# Shaping a nanobody against a transglycosylase SLT domain

The starting design is a 113-residue nanobody that rests its three CDR loops and part of its framework against a mostly helical surface. Its target is the transglycosylase SLT domain-containing protein of Rhodospirillaceae bacterium TMED167. All structures here are computed, so every effect on binding is a prediction, not a measurement.

Target sequence: MAPDARQLRELVIKPALSEIELWSPAAEELVLGTAIIESRLSFIKQLGRGPALGLWQIEPDTHRDVYQNFLEYREGLYDQVMSLSAPGQTFEENLTSNMQYGAAICRLC

Starting nanobody: DVQLQASGGGSVQAGGSLRLSCVASQNIFDFYSMGWYRQVPGSQRERVALIRDDRPSYAGSVEGRFTISRDNAKNSIYLQMNNLKPEDSAVYYCRALDYRPYWGQGTQVTVSS

In silico complex, binder last:
């Protein structure tokens, strides 16, 4: 059963963006809209052969770029994003099944 | 899991030099990046230098004095630290960013005036 958009907003997106101190009404709407457009809130891995992961359909190469060109230069923000990750899981596992982590990475794209 | 072994720290007078080494337990070619961070007790860990795809970058406070390099054949990165200042004193950590972040144990650098 697909997650309810209202619950996704209140239980996932707002807490994740608040944790990294990048919440705003506009950011929240963009992150919610992206999940709806990319996955229709109904799948967490790209259907077919593509590599995109999670409700936000983030590709591993996009994730790599966010770190290489942005997060690695922002130590405070890096720590905030890492605090949302599940310790012991890989980046791809977090993108796939950790919705707060996926929302945060989406916000930084 | 990637294991990182950092070495080369020590005590030196201001103006001196040190070379840090970090050896990874596996091939480093495809890592997102590797780099050096440092921490003084009571402060957050700060970025010193990163290297990715043979492109180095540096924090402003060390640019021109420190040089990061990579040797893929030895699965190692290095930090050549020249013209050291007392404010460079810290524990230096090696980090690899691959499927997840991996940290080495620290190596102490102490620069006396």
């Amino acid at each position: 059963m697909a997650p309810d958009a209202r619950q996704l907003r209140e239980l996932v997106i707002k807490p994740a963006l608040s944790e990294i101190e990048l919440w705003s009404p506009a950011a929240e709407e963009l992150v919610l809209g992206t999940a709806i457009i990319e996955s229709r809130l109904s799948f967490i891995k790209q259907l077919g052969r593509g590599p995109a992961l999670g409700l936000w359909q983030i590709e591993p190469d996009t994730h790599r770029d966010v770190y290489q060109n942005f997060l690695e230069y922002r130590e405070g923000l890096y720590d905030q994003v890492m605090s949302l990750s599940a310790p012991g899981q890989t980046f791809e596992e977090n993108l796939t099944s950790n919705m707060q982590y996926g929302a945060a990475i989406c916000r930084l794209c | 899991d990637v294991q990182l072994q950092a070495s080369g720290g020590g005590s030196v007078q201001a103006g001196g030099s040190l070379r840090l080494s970090c050896v990874a337990s596996q091939n480093i070619f495809d890592f997102y990046s590797m780099g050096w961070y440092r921490q003084v007790p009571g402060s957050q860990r700060e970025r010193v230098a990163l290297i990715r795809d043979d492109r180095p970058s540096y924090a402003g406070s060390v640019e021109g004095r420190f040089t990061i390099s990579r040797d893929n054949a030895k699965n190692s990165i290095y930090l050549q630290m020249n013209n050291l200042k007392p404010e460079d004193s810290a524990v230096y950590y090696c980090r690899a960013l691959d499927y997840r972040p991996y940290w080495g144990q620290g190596t102490q650098v102490t620069v006396s005036s």

Numbering runs sequentially along each chain, not by an antibody scheme. In CDR1, the binder's Tyr32 lies among target His63, Arg64, Tyr67 and Phe91. CDR2 meets target Gln68, Asn69, Glu72 and Tyr73, while CDR3 spans from target Glu72 to Met82, Thr90 and Phe91. Each step mutates the binder, starting from the best design so far.

## Step 1

Q: What does Leu50→Tyr/Arg95→Lys do?

A: It ranks lower. Leu50 in CDR2 lay against target Glu72 and Tyr73, and Arg95 in CDR3 formed a salt bridge with Glu72. The variant has no reliable placement, so crowding by tyrosine and lysine's shorter reach are only possibilities.

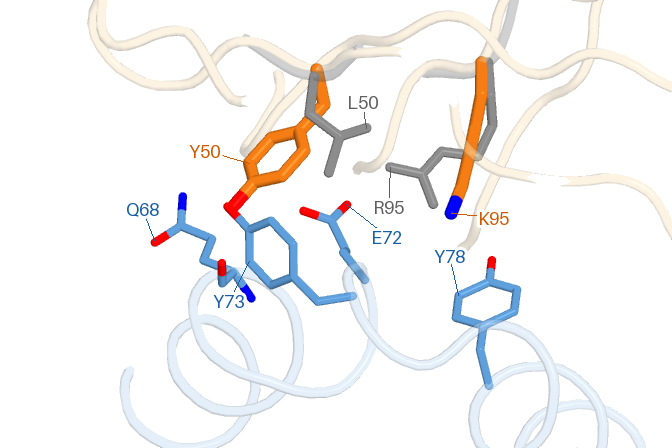
Leu50→Tyr/Arg95→Lys overlaid on the earlier pose near target Glu72 and Tyr73, with old side chains gray, new ones orange and target residues blue. Only one of the repeated predictions is pictured each time, with dashes for its possible hydrogen bonds; some don't hold up in repeat predictions, and the text doesn't count them.

## Step 2

Q: How does Phe31→Leu/Tyr32→Phe fare in CDR1?

A: The calculation disfavors it. Phe31 hydrogen-bonded to target Arg64 through its backbone, which leucine could also do. Tyr32 hydrogen-bonded to target His63, and phenylalanine lacks its hydroxyl. The new pose is uncertain, and the mutations' effects cannot be separated here.

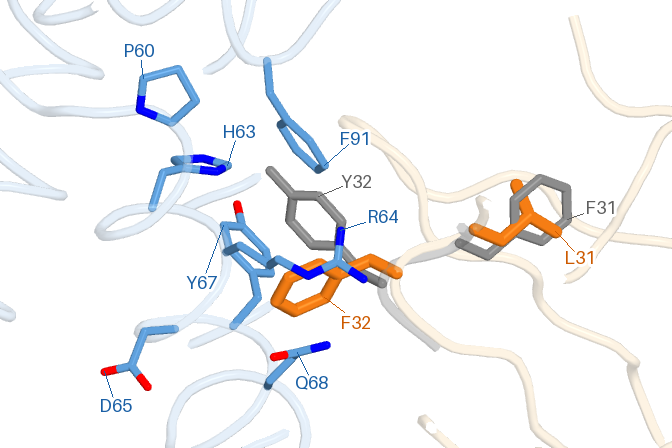
Phe31→Leu/Tyr32→Phe overlaid on the earlier pose, near target His63 and Arg64.

## Step 3

Q: What about Tyr32→Phe alone?

A: This is expected to be a weaker binder. It keeps the aromatic ring yet finds no dependable pose, which suggests that the hydroxyl's bond to target His63 helps seat CDR1.

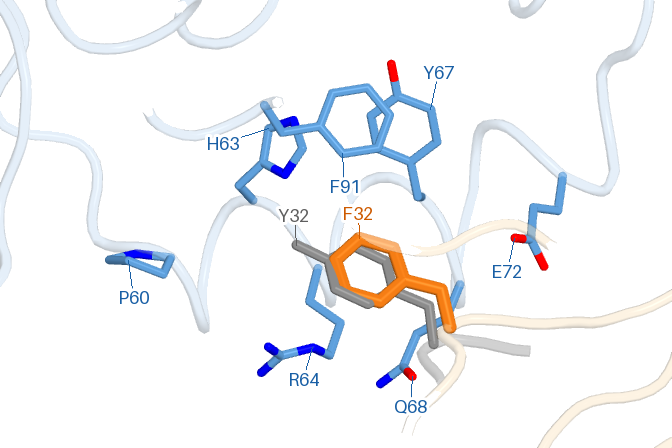
Tyr32→Phe among target His63, Arg64, Tyr67 and Phe91.

## Step 4

Q: What follows from Phe31→Val/Arg95→Gly?

A: The design ranks lower, and its position on the target is unclear. Valine retains the backbone that met target Arg64, but glycine cannot form the salt bridge to target Glu72, plausibly the greater cost.

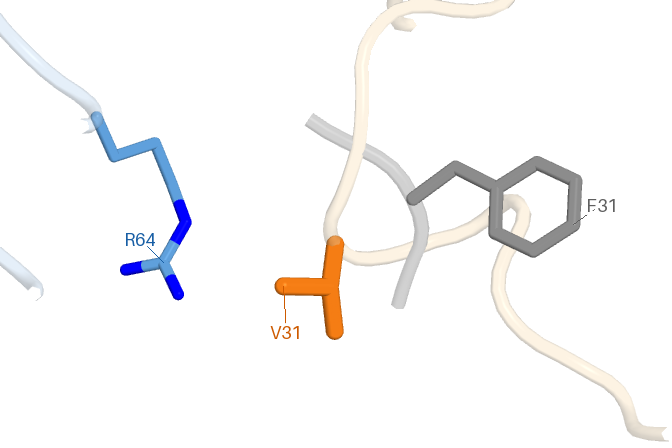
Phe31→Val beside target Arg64.

## Step 5

Q: How does Arg52→Lys in CDR2 compare?

A: It is disfavored by the calculation. Arg52 leaned on target Gln68 and hydrogen-bonded to Asn69. Lysine yields no trustworthy pose, so positive charge alone seems not to be what this site needs.

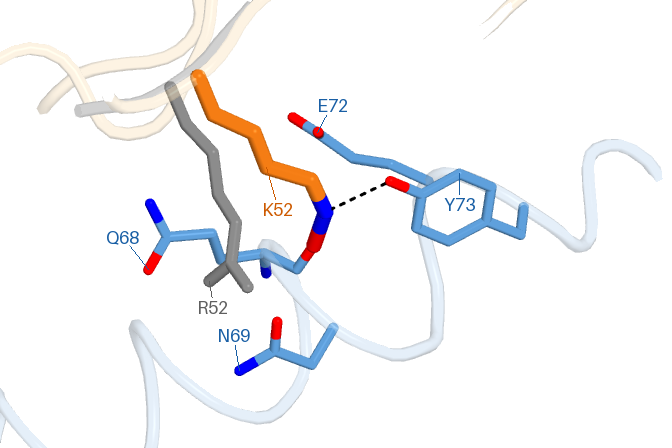
Arg52→Lys near target Gln68 and Asn69.

## Step 6

Q: What happens with Leu50→Asn?

A: A weaker binder is expected. The new contacts are uncertain, but a polar amide probably covers target Glu72 and Tyr73 less well than leucine's hydrocarbon did.

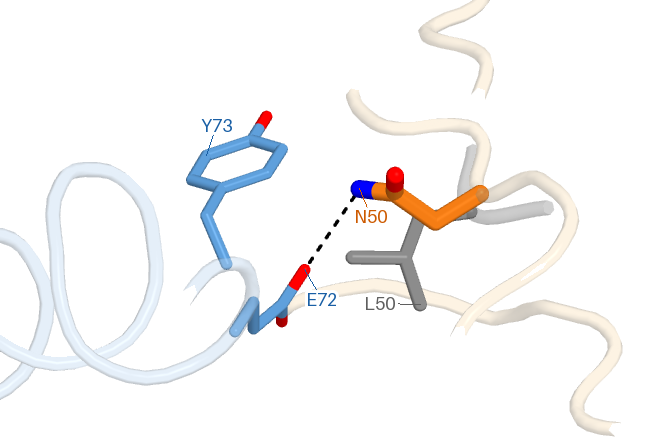
Leu50→Asn beside target Glu72 and Tyr73.

## Step 7

Q: Where does Tyr32→His rank?

A: It ranks lower, with no settled pose. Histidine is aromatic and can hydrogen-bond, but it may be too small to fill tyrosine's place between target His63, Arg64, Tyr67 and Phe91.

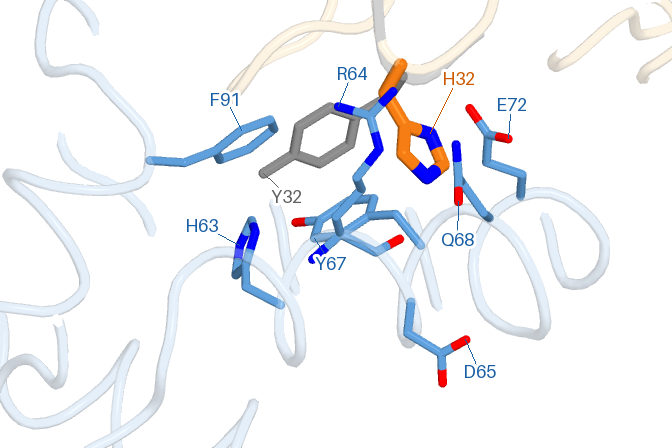
Tyr32→His overlaid on the earlier pose, among target His63, Tyr67 and Phe91.

## Step 8

Q: What is the effect of Ser33→Ala in CDR1?

A: The calculation disfavors it and cannot place it reliably. Alanine lacks the hydroxyl that bonded to target Glu72, so that small polar contact appears to matter.

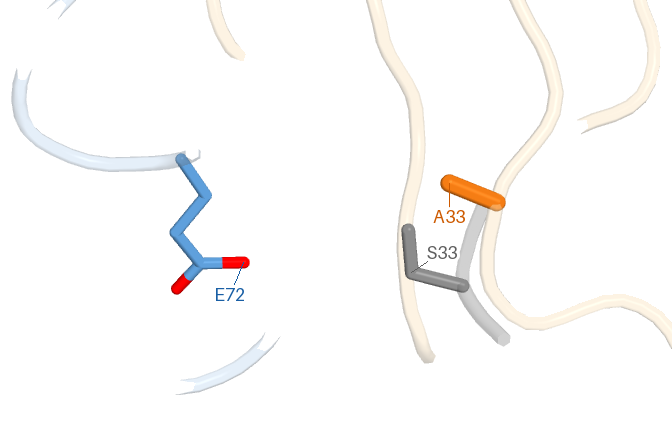
Ser33→Ala next to target Glu72.

## Step 9

Q: And Ser33→Leu/Leu97→Ile?

A: This pair ranks lower, its pose unresolved. Leucine cannot replace serine's hydrogen bond to target Glu72. In CDR3, Leu97 fitted against target Tyr67, Glu72 and Phe91, where isoleucine's different branching may sit poorly. Either mutation could be responsible.

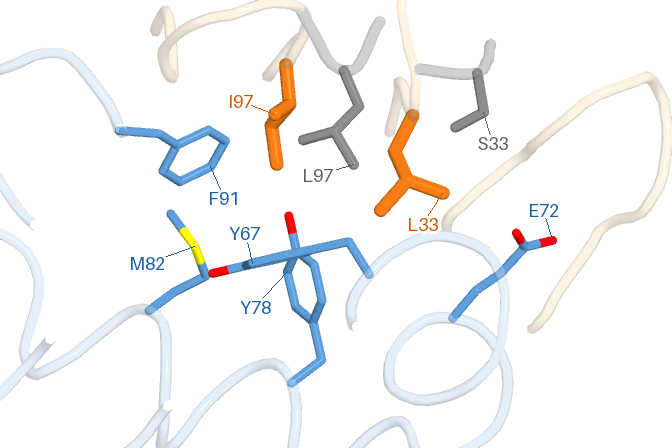
Ser33→Leu/Leu97→Ile with target Tyr67, Glu72 and Phe91.

## Step 10

Q: What does Arg52→Leu/Ser57→Leu do in CDR2?

A: It is expected to be a far stronger binder and becomes the best design so far. Leu52 gives up the hydrogen bond to target Asn69 but rests on Glu72 as well as Gln68. Leu57 presses against target Tyr73, which serine only grazed. Elsewhere, binder Arg55 gains a hydrogen bond to Tyr73, and binder Leu97 loses contact with Glu72. Better nonpolar coverage of this helical patch is a likely explanation, though neither leucine can be credited alone.

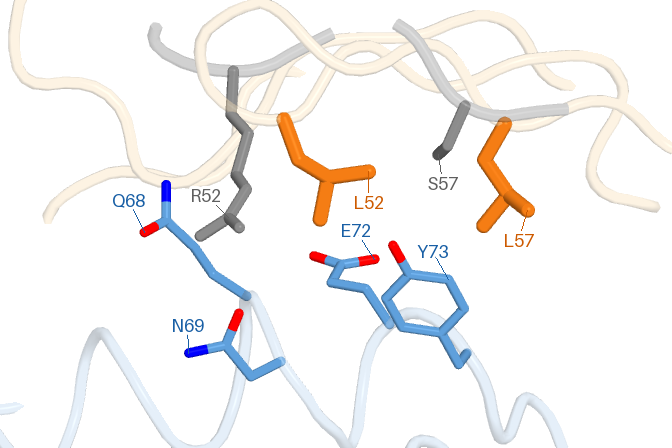
Arg52→Leu/Ser57→Leu with target Gln68, Asn69, Glu72 and Tyr73.

## Step 11

Q: With both leucines carried forward, how does Tyr32→Gln/Leu50→Lys fare?

A: It ranks far lower and has no credible pose. Glutamine removes the ring that lay against target Tyr67 and Phe91. Lysine might seem suited to target Glu72, which Leu50 touched, but any such attraction fails to rescue the pair.

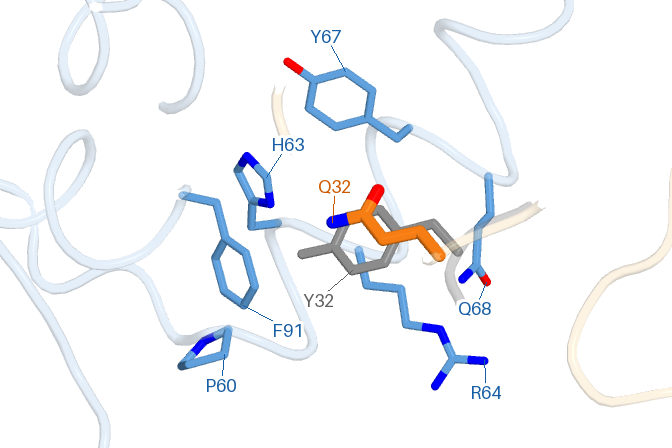
Tyr32→Gln among target His63, Arg64, Tyr67 and Phe91.

## Step 12

Q: What comes of Tyr32→Thr?

A: A much weaker binder is expected, and its placement is doubtful. Threonine has a hydroxyl but probably can neither reach target His63 nor cover the surface that the ring did.

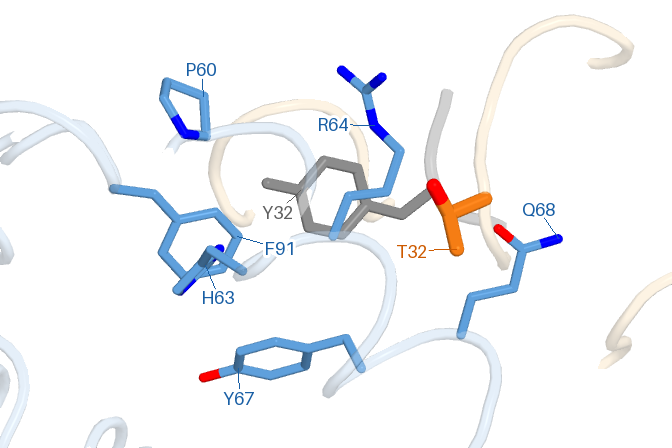
Tyr32→Thr near target His63, Tyr67 and Phe91.

## Step 13

Q: How does CDR3 respond to Arg95→Val/Tyr99→Phe?

A: The calculation strongly disfavors the pair and finds no firm pose. Valine can make neither arginine's salt bridge to target Glu72 nor its hydrogen bond to target Tyr78. Tyr99 touched target Thr90 and bonded backbone to backbone with Phe91. Phenylalanine could do both, so suspicion falls on position 95.

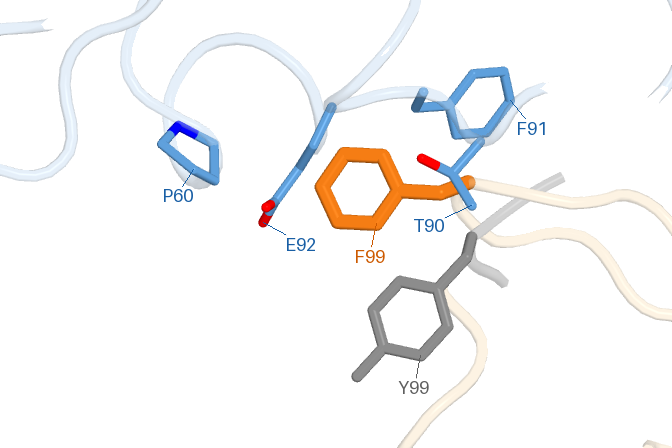
Tyr99→Phe overlaid on the earlier pose, beside target Thr90 and Phe91.

## Step 14

Q: What about Phe31→Ala?

A: It ranks higher and is kept. The backbone hydrogen bond to target Arg64 survives, suggesting that the ring is dispensable, while the binder's framework Arg47 loses its salt bridge to target Glu75. These contacts do not explain the gain. They do hint that steps 2 and 4 suffered from the accompanying mutations.

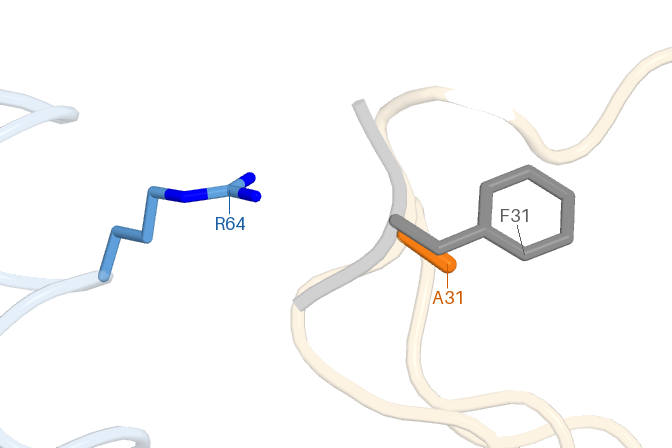
Phe31→Ala beside target Arg64.

## Step 15

Q: Where does Leu57→Pro/Asp98→Ser land?

A: It ranks lower. Proline makes no lasting contact where leucine met target Tyr73. Binder Leu52 also loses target Glu72, and binder Arg55 loses its bond to Tyr73, as though proline distorts CDR2. Position 98 in CDR3 only brushes target Phe91 either way.

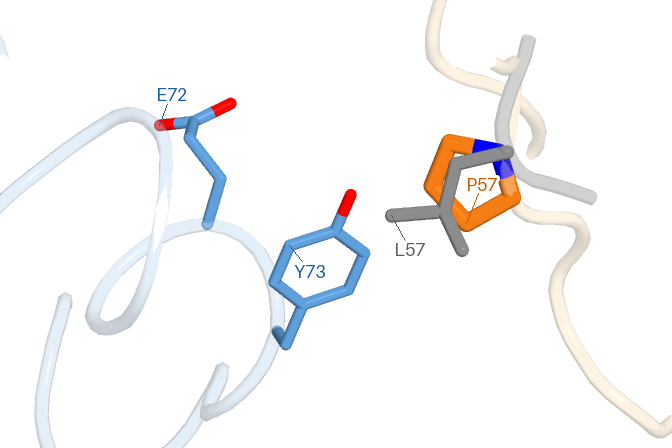
Leu57→Pro near target Glu72 and Tyr73.

## Step 16

Q: What does Ser33→His/Arg55→Val bring?

A: The result is expected to be a far weaker binder, with no clear pose. Histidine may be too bulky where serine bonded to target Glu72, and valine's side chain cannot reproduce the hydrogen bonds from Arg55 to target Asn69 and Tyr73. Their separate costs are unknown.

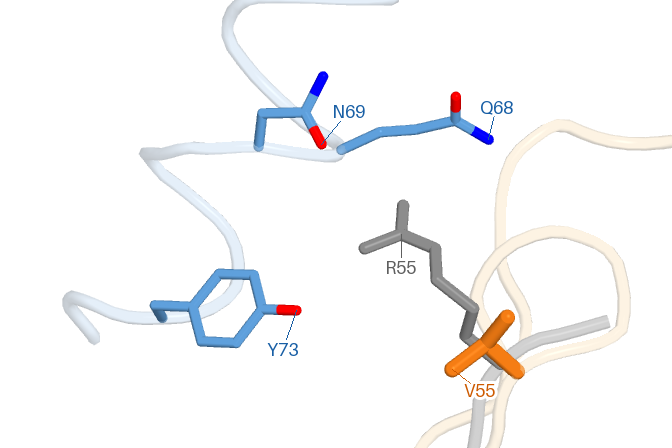
Arg55→Val overlaid on the earlier pose, near target Gln68, Asn69 and Tyr73.

## Step 17

Q: How does Asp98→Tyr/Tyr99→Leu compare?

A: The calculation favors it, making it the best design so far. Tyr98 skims target Phe91 as aspartate did, and Leu99 preserves both the contact with target Thr90 and the backbone bond to Phe91. The neighboring binder Arg100 newly rests against target Gln89. A small adjustment of CDR3 may account for the gain, since the mutated residues' own contacts do not.

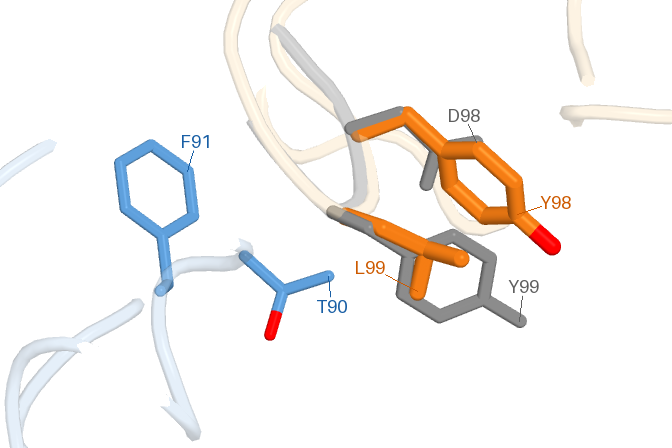
Asp98→Tyr/Tyr99→Leu beside target Thr90 and Phe91.

## Step 18

Q: What results from Leu50→Asn/Arg95→His?

A: It is disfavored by the calculation. Asn50 trades leucine's close fit against target Glu72 for a hydrogen bond. His95 still bonds to target Tyr78 but loses the salt bridge to Glu72. The new bond apparently does not repay those losses.

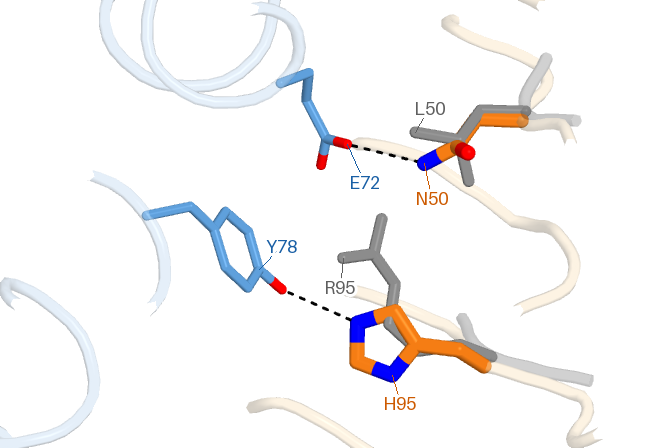
Leu50→Asn/Arg95→His with target Glu72 and Tyr78.

## Step 19

Q: How does Tyr32→His/Leu57→His fare?

A: It ranks far lower. His32 keeps tyrosine's hydrogen bonds and most of its contacts but no longer nestles against target His63, and His57 still meets target Tyr73. Binder Ser33, Leu52 and Arg100 even gain contacts with target Glu72, Tyr73 and the Pro87 backbone, respectively. The contacts hardly explain so large a drop, although histidine at 32 also ranks lower on its own in step 7.

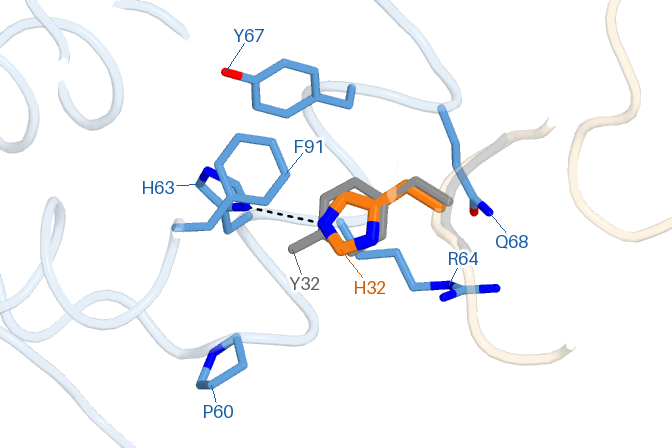
Tyr32→His among target His63, Arg64, Tyr67 and Phe91.

## What this target wants

The best design overall comes from step 17 and carries Phe31→Ala/Arg52→Leu/Ser57→Leu/Asp98→Tyr/Tyr99→Leu. Its interface is confidently modeled, and it is expected to be a far stronger binder than the starting design.

Final nanobody: DVQLQASGGGSVQAGGSLRLSCVASQNIFDAYSMGWYRQVPGSQRERVALILDDRPLYAGSVEGRFTISRDNAKNSIYLQMNNLKPEDSAVYYCRALYLRPYWGQGTQVTVSS

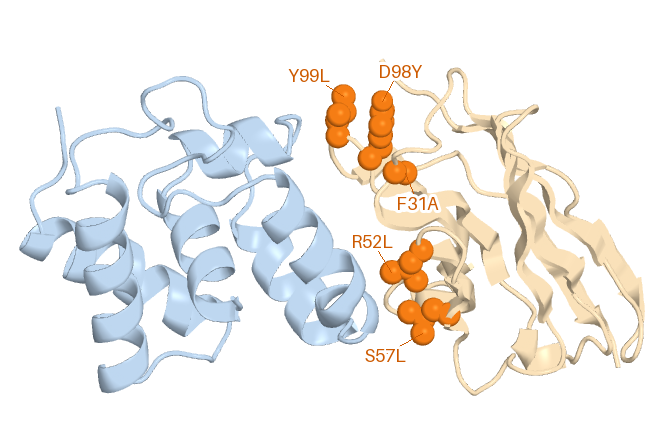
The final complex, with the target pale blue, the binder pale orange and side chains that differ from the start as orange spheres.

The predictions favor tyrosine at binder position 32, with a hydroxyl for target His63 and a ring against Arg64, Tyr67 and Phe91. Around target Glu72, they favor a small hydrogen-bonding serine at binder 33, leucine at 50 and a salt-bridging arginine at 95, although that arginine is never mutated alone.

The large predicted gain comes with leucines at binder 52 and 57 together, covering target Gln68, Glu72 and Tyr73. Polar contacts flank them: binder Arg55 bonds to target Asn69 and Tyr73, and binder Asp53 pairs with target Arg64. In CDR3, the nonpolar Leu97 and Pro101 lie against target Phe91. Binder positions 31 and 99 hydrogen-bond through their backbones and accept alanine and leucine, respectively, while 98 is peripheral and accepts tyrosine.

The predictions argue against replacing binder Tyr32, even with phenylalanine, and against removing the Ser33 hydroxyl or placing asparagine at 50 or lysine at 52. Paired mutations also caution against proline at 57 and against giving up Arg55 or Arg95.